The target was the methylated-DNA-[protein]-cysteine S-methyltransferase DNA binding domain-containing protein.

Target sequence: MSTPELERKVLFFLKIMPKGKVATYKSVGNRFGLHPRVIGLIMKRNKHPELYPCFKVVKSDGEVGGYSGPGGVRRKVELLRKDGVEFKRRINLKRYLWG

Starting binder: MIKPKDLKDVIPMGGDGDVQMVLGASKKDFENYLLVFIGGKQIASIKMSVDQTSELFEKLDGDEMADADDEELREYLKKNPEKLKKAVEEILNQ

Predicted complex (target, then binder):
């Protein structure tokens, strides 16, 4: 399977995620049969974070993780909160994990 | 040959001093490339499929490091240089 085709499928999966929900690198990895770090690489290469909301992919311990979009991790936190995800430091995955 | 300056989203994977690897996406074709260095000299640039990249990470960091950031992975590989050396050998022999 080619890198661009699989990357497109992963990014499209982000678009269908409901508002106020998140995924983890591990949960997306399991869905696509990929190591979670590969999911992280795909998120880093996302050229259109306004179309493909990579801010909704977080770490399995509830930490927000990195963000390669404009504004960095601070912007990722803002986007998560704007989307309806409430947290102080760690996201409650029992409440917010989708899929 | 793809050079480090041609890559974005680079993960320097470190090594035991003499062997180093860098994984990144090419700015030209957006494919993954693994760059291999011996003695500070680049000896290879290997085009990596998503599946090959996934297998590489499975061999290098296992389940414990799956969510680790790039710096944590680099520190892990410094403590486990045999994993990096074995992965390089497997890649170069294929």
């Amino acid at each position: 399977m080619s890198t661009p085709e699989l990357e497109r499928k992963v990014l499209f999966f982000l678009k269908i995620m409901p508002k106020g929900k998140v995924a983890t690198y591990k949960s997306v990895g399991n869905r696509f049969g990929l190591h979670p770090r590969v999911i992280g690489l795909i998120m880093k290469r996302n050229k259109h974070p306004e179309l493909y909301p990579c801010f909704k992919v977080v770490k399995s311990d509830g930490e927000v993780g990195g963000y390669s979009g404009p504004g960095g991790v601070r912007r990722k936190v803002e986007l998560l909160r704007k989307d309806g995800v409430e947290f102080k430091r760690r996201i409650n995955l029992k409440r917010y994990l989708w899929g | 040959m793809i050079k480090p300056k041609d890559l974005k989203d680079v993960i320097p994977m470190g090594g035991d001093g003499d062997v180093q690897m860098v994984l990144g996406a090419s700015k030209k074709d957006f494919e993954n490339y693994l760059l291999v260095f011996i003695g500070g000299k680049q000896i290879a640039s290997i085009k990596m499929s998503v599946d090959q990249t996934s297998e590489l990470f499975e061999k290098l960091d296992g389940d414990e490091m799956a969510d680790a950031d790039d710096e944590e992975l680099r520190e892990y590989l410094k403590k486990n240089p045999e994993k990096l050396k074995k992965a390089v050998e497997e890649i170069l022999n294929q």

All structures and binding outcomes described here were computed, and none was measured.

In simulations of the complex, the S54F variant bound less favorably than its parent, the starting binder. The mutation replaced a small polar side chain on the binder's first helix with an aromatic ring. Neither design could be placed reliably on the target, so contacts could not explain the decline.

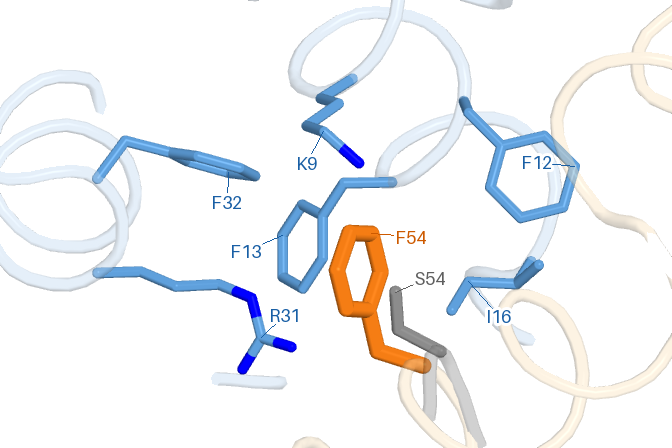
S54F near target F12, F13 and F32, with the old binder laid onto the new pose, the old side chain gray, the new one orange and target residues blue. Here and below, any dashes link polar atoms that lie close in one sampled model; the text counts only contacts that most of the models share.

D67P and L73P, applied together, yielded a binder predicted to be looser than the parent. Again, neither had a dependable pose. Proline restricts the backbone and removes an amide hydrogen, which may have distorted the binder's loop at 67, its second helix at 73, or both.

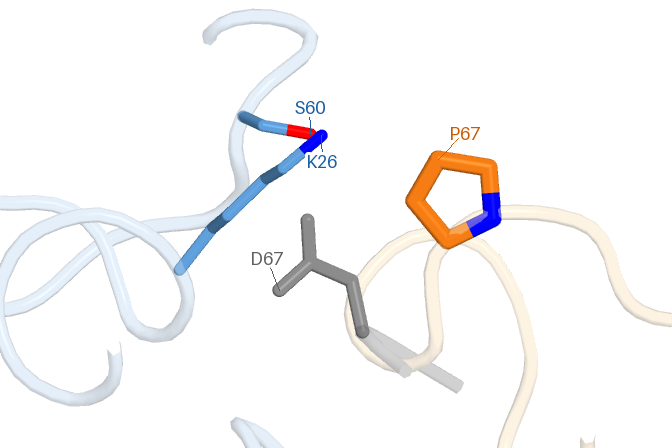
D67P near target K26 and S60, with the old binder laid onto the new pose.

In silico, the F30E variant's affinity improved over the parent's, and the complex took on a well-defined arrangement. The new glutamate, on the binder's third strand, formed a salt bridge with target K47, although it also lay near the like charge of target E7. Either gaining that bridge or shedding the aromatic ring could have helped. F30E was carried forward.

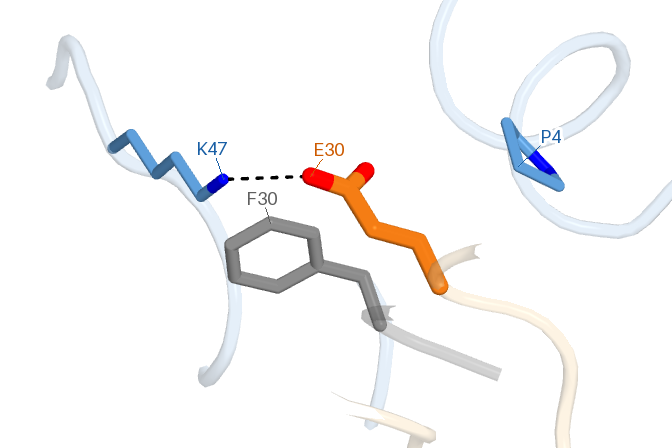
F30E with target P4 and K47.

The binder was next changed by D67H, and a large impairment of predicted binding followed. In the parent, this loop aspartate rested against target K59 and S60 and hydrogen-bonded to both the backbone and side chain of S60. With histidine, the binder no longer had a reliable placement. A bulkier, mostly neutral ring was probably a poor substitute for a carboxylate accepting hydrogen bonds beside a lysine.

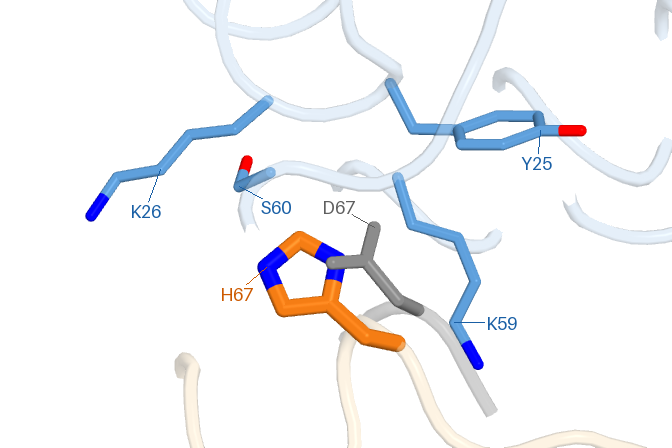
D67H with target Y25, K26, K59 and S60.

With D69S in place, modelled binding stayed about level with the parent's. Aspartate and serine at this binder loop position both only grazed target R37, which suggested that the charge contributed little. The parent was retained.

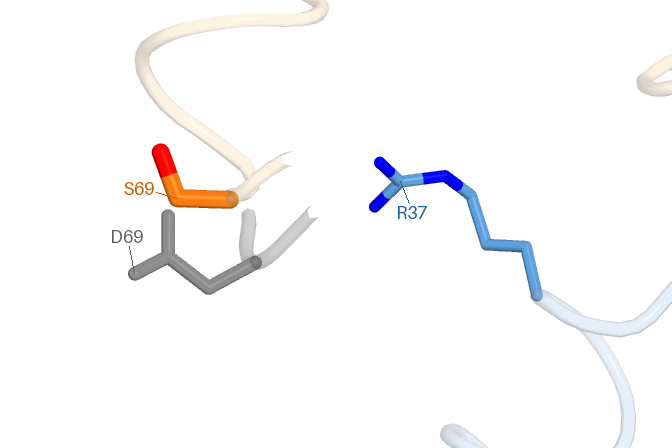
D69S beside target R37.

The variant combining S26D and D69S was computed to bind about as favorably as the parent. Binder position 26, on the second strand, made no lasting contact as either serine or aspartate, and position 69 still only brushed target R37. Moving a negative charge between these peripheral sites apparently mattered little.

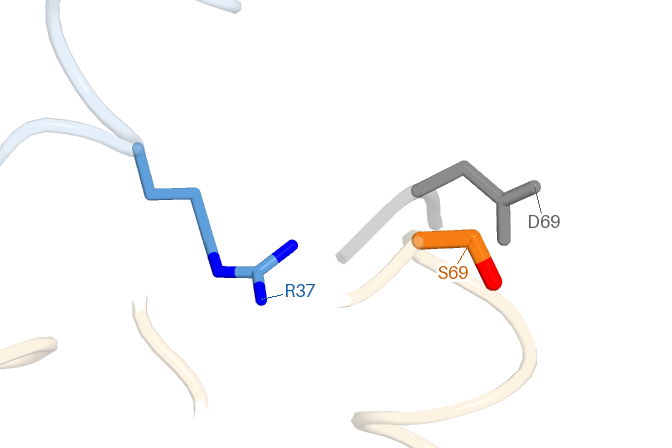
The D69S mutation of this pair, with target R37.

D69N yielded a binder roughly equivalent to the parent in predicted affinity. Asparagine kept the shape of aspartate without its charge, and contact with target R37 remained marginal. Like serine, it indicated that the loop did not need an acid here.

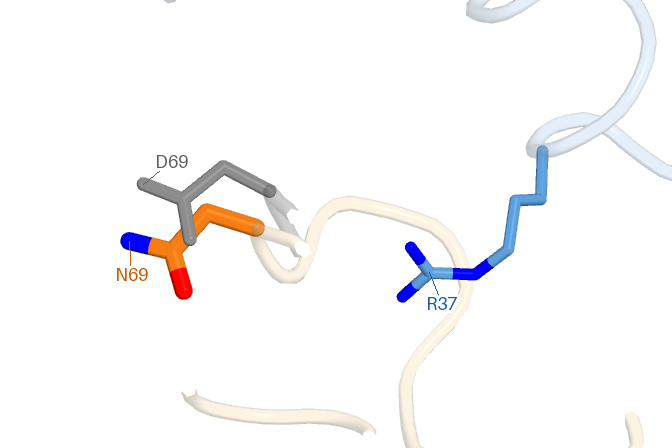
D69N beside target R37.

The D70A variant's computed affinity declined relative to the parent's. D70, on the binder's second helix, had formed a salt bridge with target K44. Alanine removed the carboxylate and the pose became uncertain, suggesting that the charge pair had helped hold the binder in position.

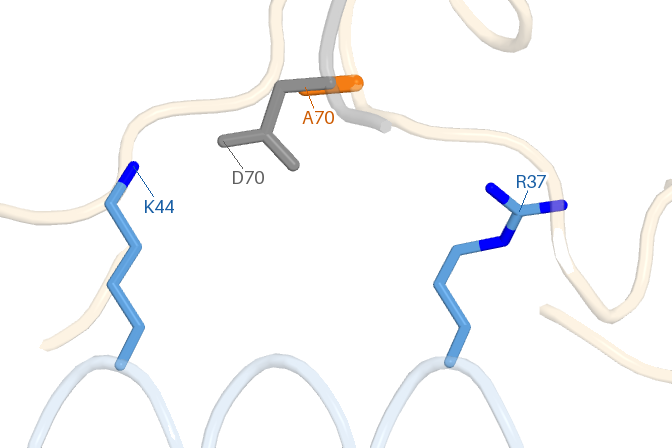
D70A with target R37 and K44.

When the same residue was changed by D70Q, predicted binding was impaired. Glutamine could still form hydrogen bonds but could not reproduce the salt bridge to target K44, and this variant also lacked a dependable pose. Taken with alanine, it pointed to a need for negative charge at binder position 70.

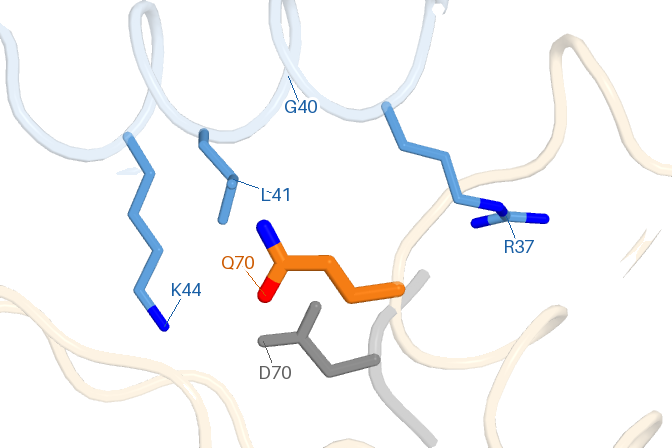
D70Q with target R37, G40, L41 and K44.

With D9W in place, predicted binding held roughly level. The parent's loop aspartate lay against target R45 and formed a salt bridge with it, whereas tryptophan leaned on target L41. Elsewhere, binder I11 lost its contact with L41, and binder K8 no longer sat close to the like charge of target K47. These gains and losses may have cancelled.

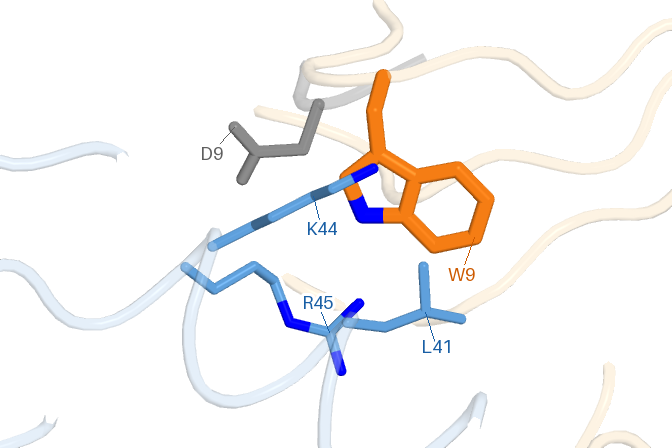
D9W with target L41, K44 and R45.

In simulations, the D9F variant bound about as well as the parent. Phenylalanine gave up the salt bridge to target R45 and settled against target L41 and K44. Both aromatic mutations thus seemed to trade a charge pair for nonpolar contact of similar worth, and neither was kept.

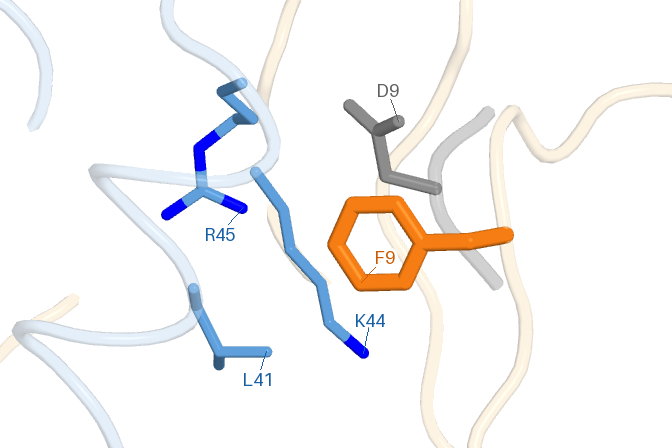
D9F with target L41, K44 and R45.

V50Y, applied to the binder's first helix, yielded a tighter predicted complex than the parent's. Valine had touched target T3, L6 and L34. Tyrosine kept T3 and L6, left L34, and reached target E7, V38 and I42, with hydrogen bonds to E7 and R45. Binder S54 also came to rest on target H35. Tyrosine probably suited this patch because its ring could cover the nonpolar residues while its hydroxyl met the charged ones alongside. V50Y joined F30E in the parent.

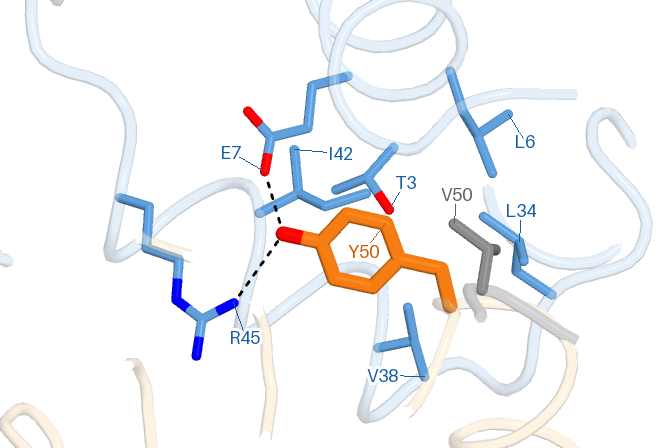
V50Y among target T3, L6, E7, L34, V38, I42 and R45.

In silico, the D67E variant's affinity improved over that of the new parent. Aspartate had contacted target K59 and S60, with a hydrogen bond to the S60 backbone. Glutamate preserved these, extended to target Y25 and K26, and added hydrogen bonds to the K26 backbone and the S60 side chain. The backbone of binder G62 lost its hydrogen bond to target H35. Unlike histidine, glutamate retained the carboxylate, and its extra methylene plausibly brought that group within reach of more donors. D67E was carried forward.

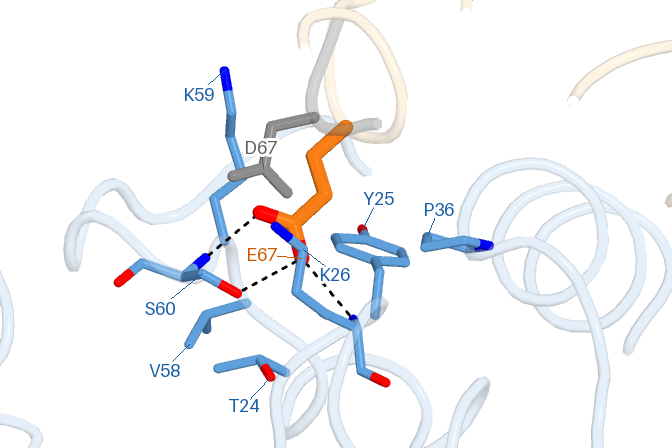
D67E with target residues including Y25, K26, K59 and S60.

The binder was then changed by T53A and D69S together, which enhanced predicted binding. On the first helix, threonine had pressed against target V38, which alanine scarcely reached. In the loop, position 69 went from glancing contact with target R37 to a backbone hydrogen bond with it. Binder E31 also gained a hydrogen bond to target T3, and binder S54 gained contact with target L34.

A smaller residue at 53 may have let the helix settle closer. D69S alone had been neutral, but in an earlier parent, and T53A was never tested alone, so the gain could be assigned only to the pair. Both entered the parent.

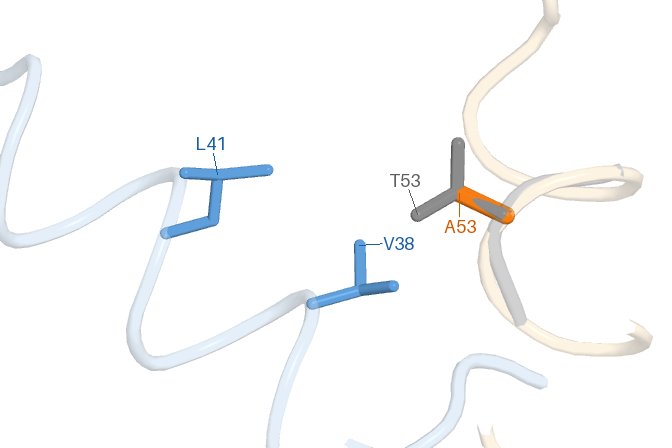
T53A with target V38 and L41.

With L23A in place, modelled binding fell far below the parent's. This leucine on the binder's second strand had only skimmed target L41, and alanine made no persistent contact. So small a loss at the interface did not explain so large a drop. The leucine may instead have supported the binder's own fold.

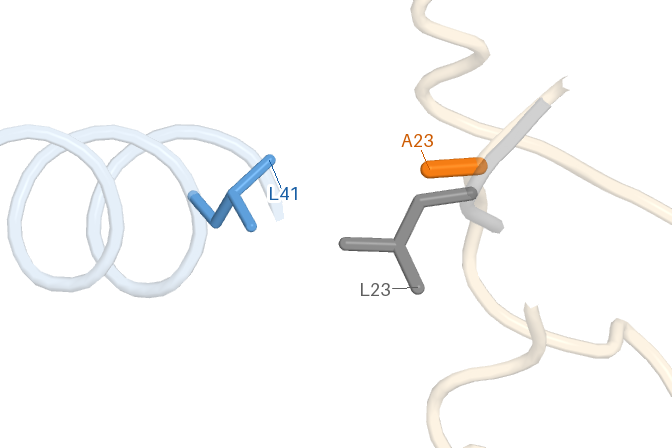
L23A near target L41.

In the simulated complex, the E30M variant bound about as favorably as the parent. Binder E30 by now lacked its salt bridge to target K47 and only brushed target T3. Methionine lightly touched target T3 and R45, while binder D70 regained a salt bridge with target K44. The charge at 30 appeared dispensable in this parent, so the earlier benefit of F30E may have owed something to removing phenylalanine. Glutamate stayed.

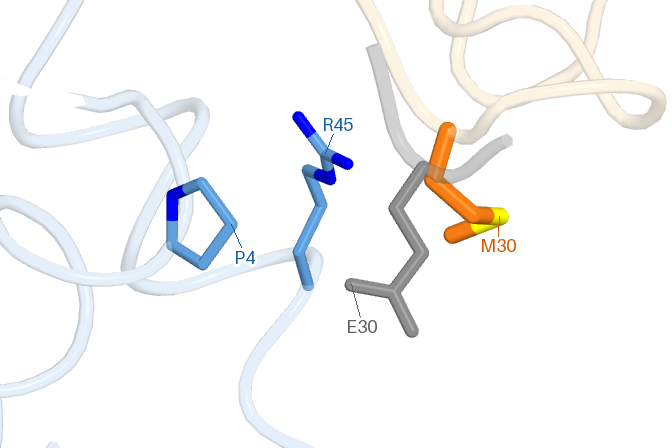
E30M with target P4 and R45.

G24W, on the binder's second strand, yielded a binder expected to be looser than the parent. Glycine had been just within reach of target R45, whereas tryptophan found no stable contact. Binder N32 lost its hydrogen bond to R45, although the backbone of binder E30 gained one. Binder F57 also met target L41, and binder D70 paired with target K44. These mixed changes gave no clear explanation, though the bulky ring may have displaced its neighbors.

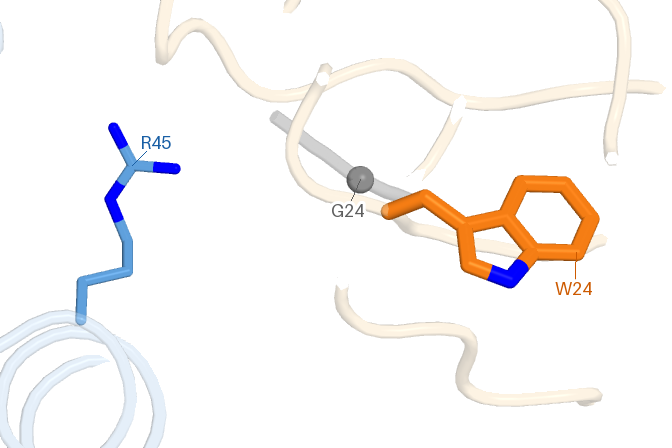
G24W near target R45.

The A68E variant's computed affinity declined relative to the parent's. This binder loop residue kept its backbone hydrogen bond to target R37 and added a salt bridge to target K59. Binder A66 gained a backbone-to-backbone hydrogen bond with R37, and binder D70 a salt bridge with target K44. The contacts did not account for the decline. One possibility was that another acid beside binder E67 and D70 strained the loop.

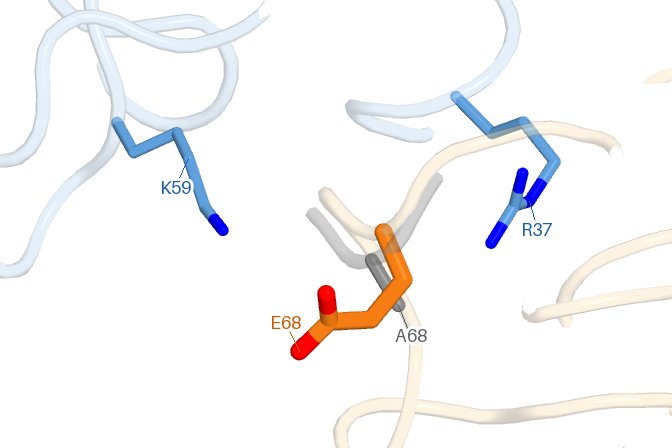
A68E with target R37 and K59.

The best design overall carried F30E, V50Y, T53A, D67E and D69S. It was predicted to bind far better than the starting binder, with a confidently modelled interface.

Final binder: MIKPKDLKDVIPMGGDGDVQMVLGASKKDEENYLLVFIGGKQIASIKMSYDQASELFEKLDGDEMAEASDEELREYLKKNPEKLKKAVEEILNQ

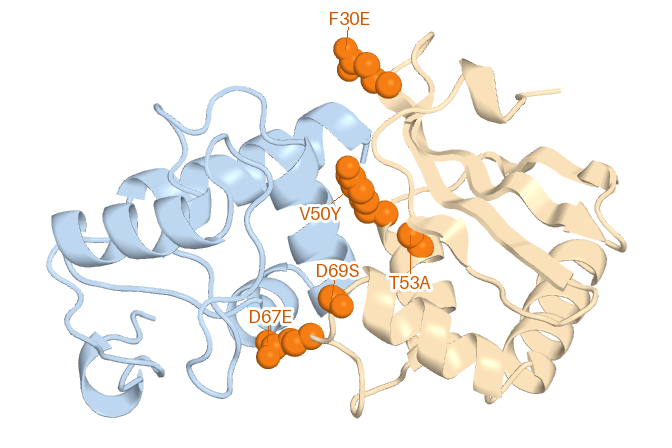
The whole final complex, with the target pale blue, the binder pale orange and side chains that differ from the start as orange spheres.

The predictions favored a binder that combined nonpolar packing from its first helix with well-placed acids. On that helix, tyrosine was preferred to valine at 50, where it covered target L6, V38 and I42 and hydrogen-bonded to target E7 and R45. Binder S54 fitted against target L34 and H35, while binder F57 lay across target H35, R37 and V38. Alanine at 53 was favored in combination with serine at 69.

The acids with the clearest support were at binder positions 67 and 70. Glutamate did best at 67, reaching the backbone of target K26 and S60, and aspartate at 70 paired with target K44 or, in the final design, R37. That arginine was a focus of the interface, also engaging binder D61, L73 and the backbone of M65, A68 and S69. Binder positions 9, 26 and 69 tolerated the substitutions tried, and 30 accepted methionine as readily as glutamate.

The predictions disfavored neutral replacements at binder position 70, histidine at 67, the proline pair at 67 and 73, and shortening L23. They also went against tryptophan at 24 and, in the starting binder, phenylalanine at 54. Extra negative charge was no general remedy for this basic surface, since glutamate at 68 added a salt bridge and still lowered predicted affinity.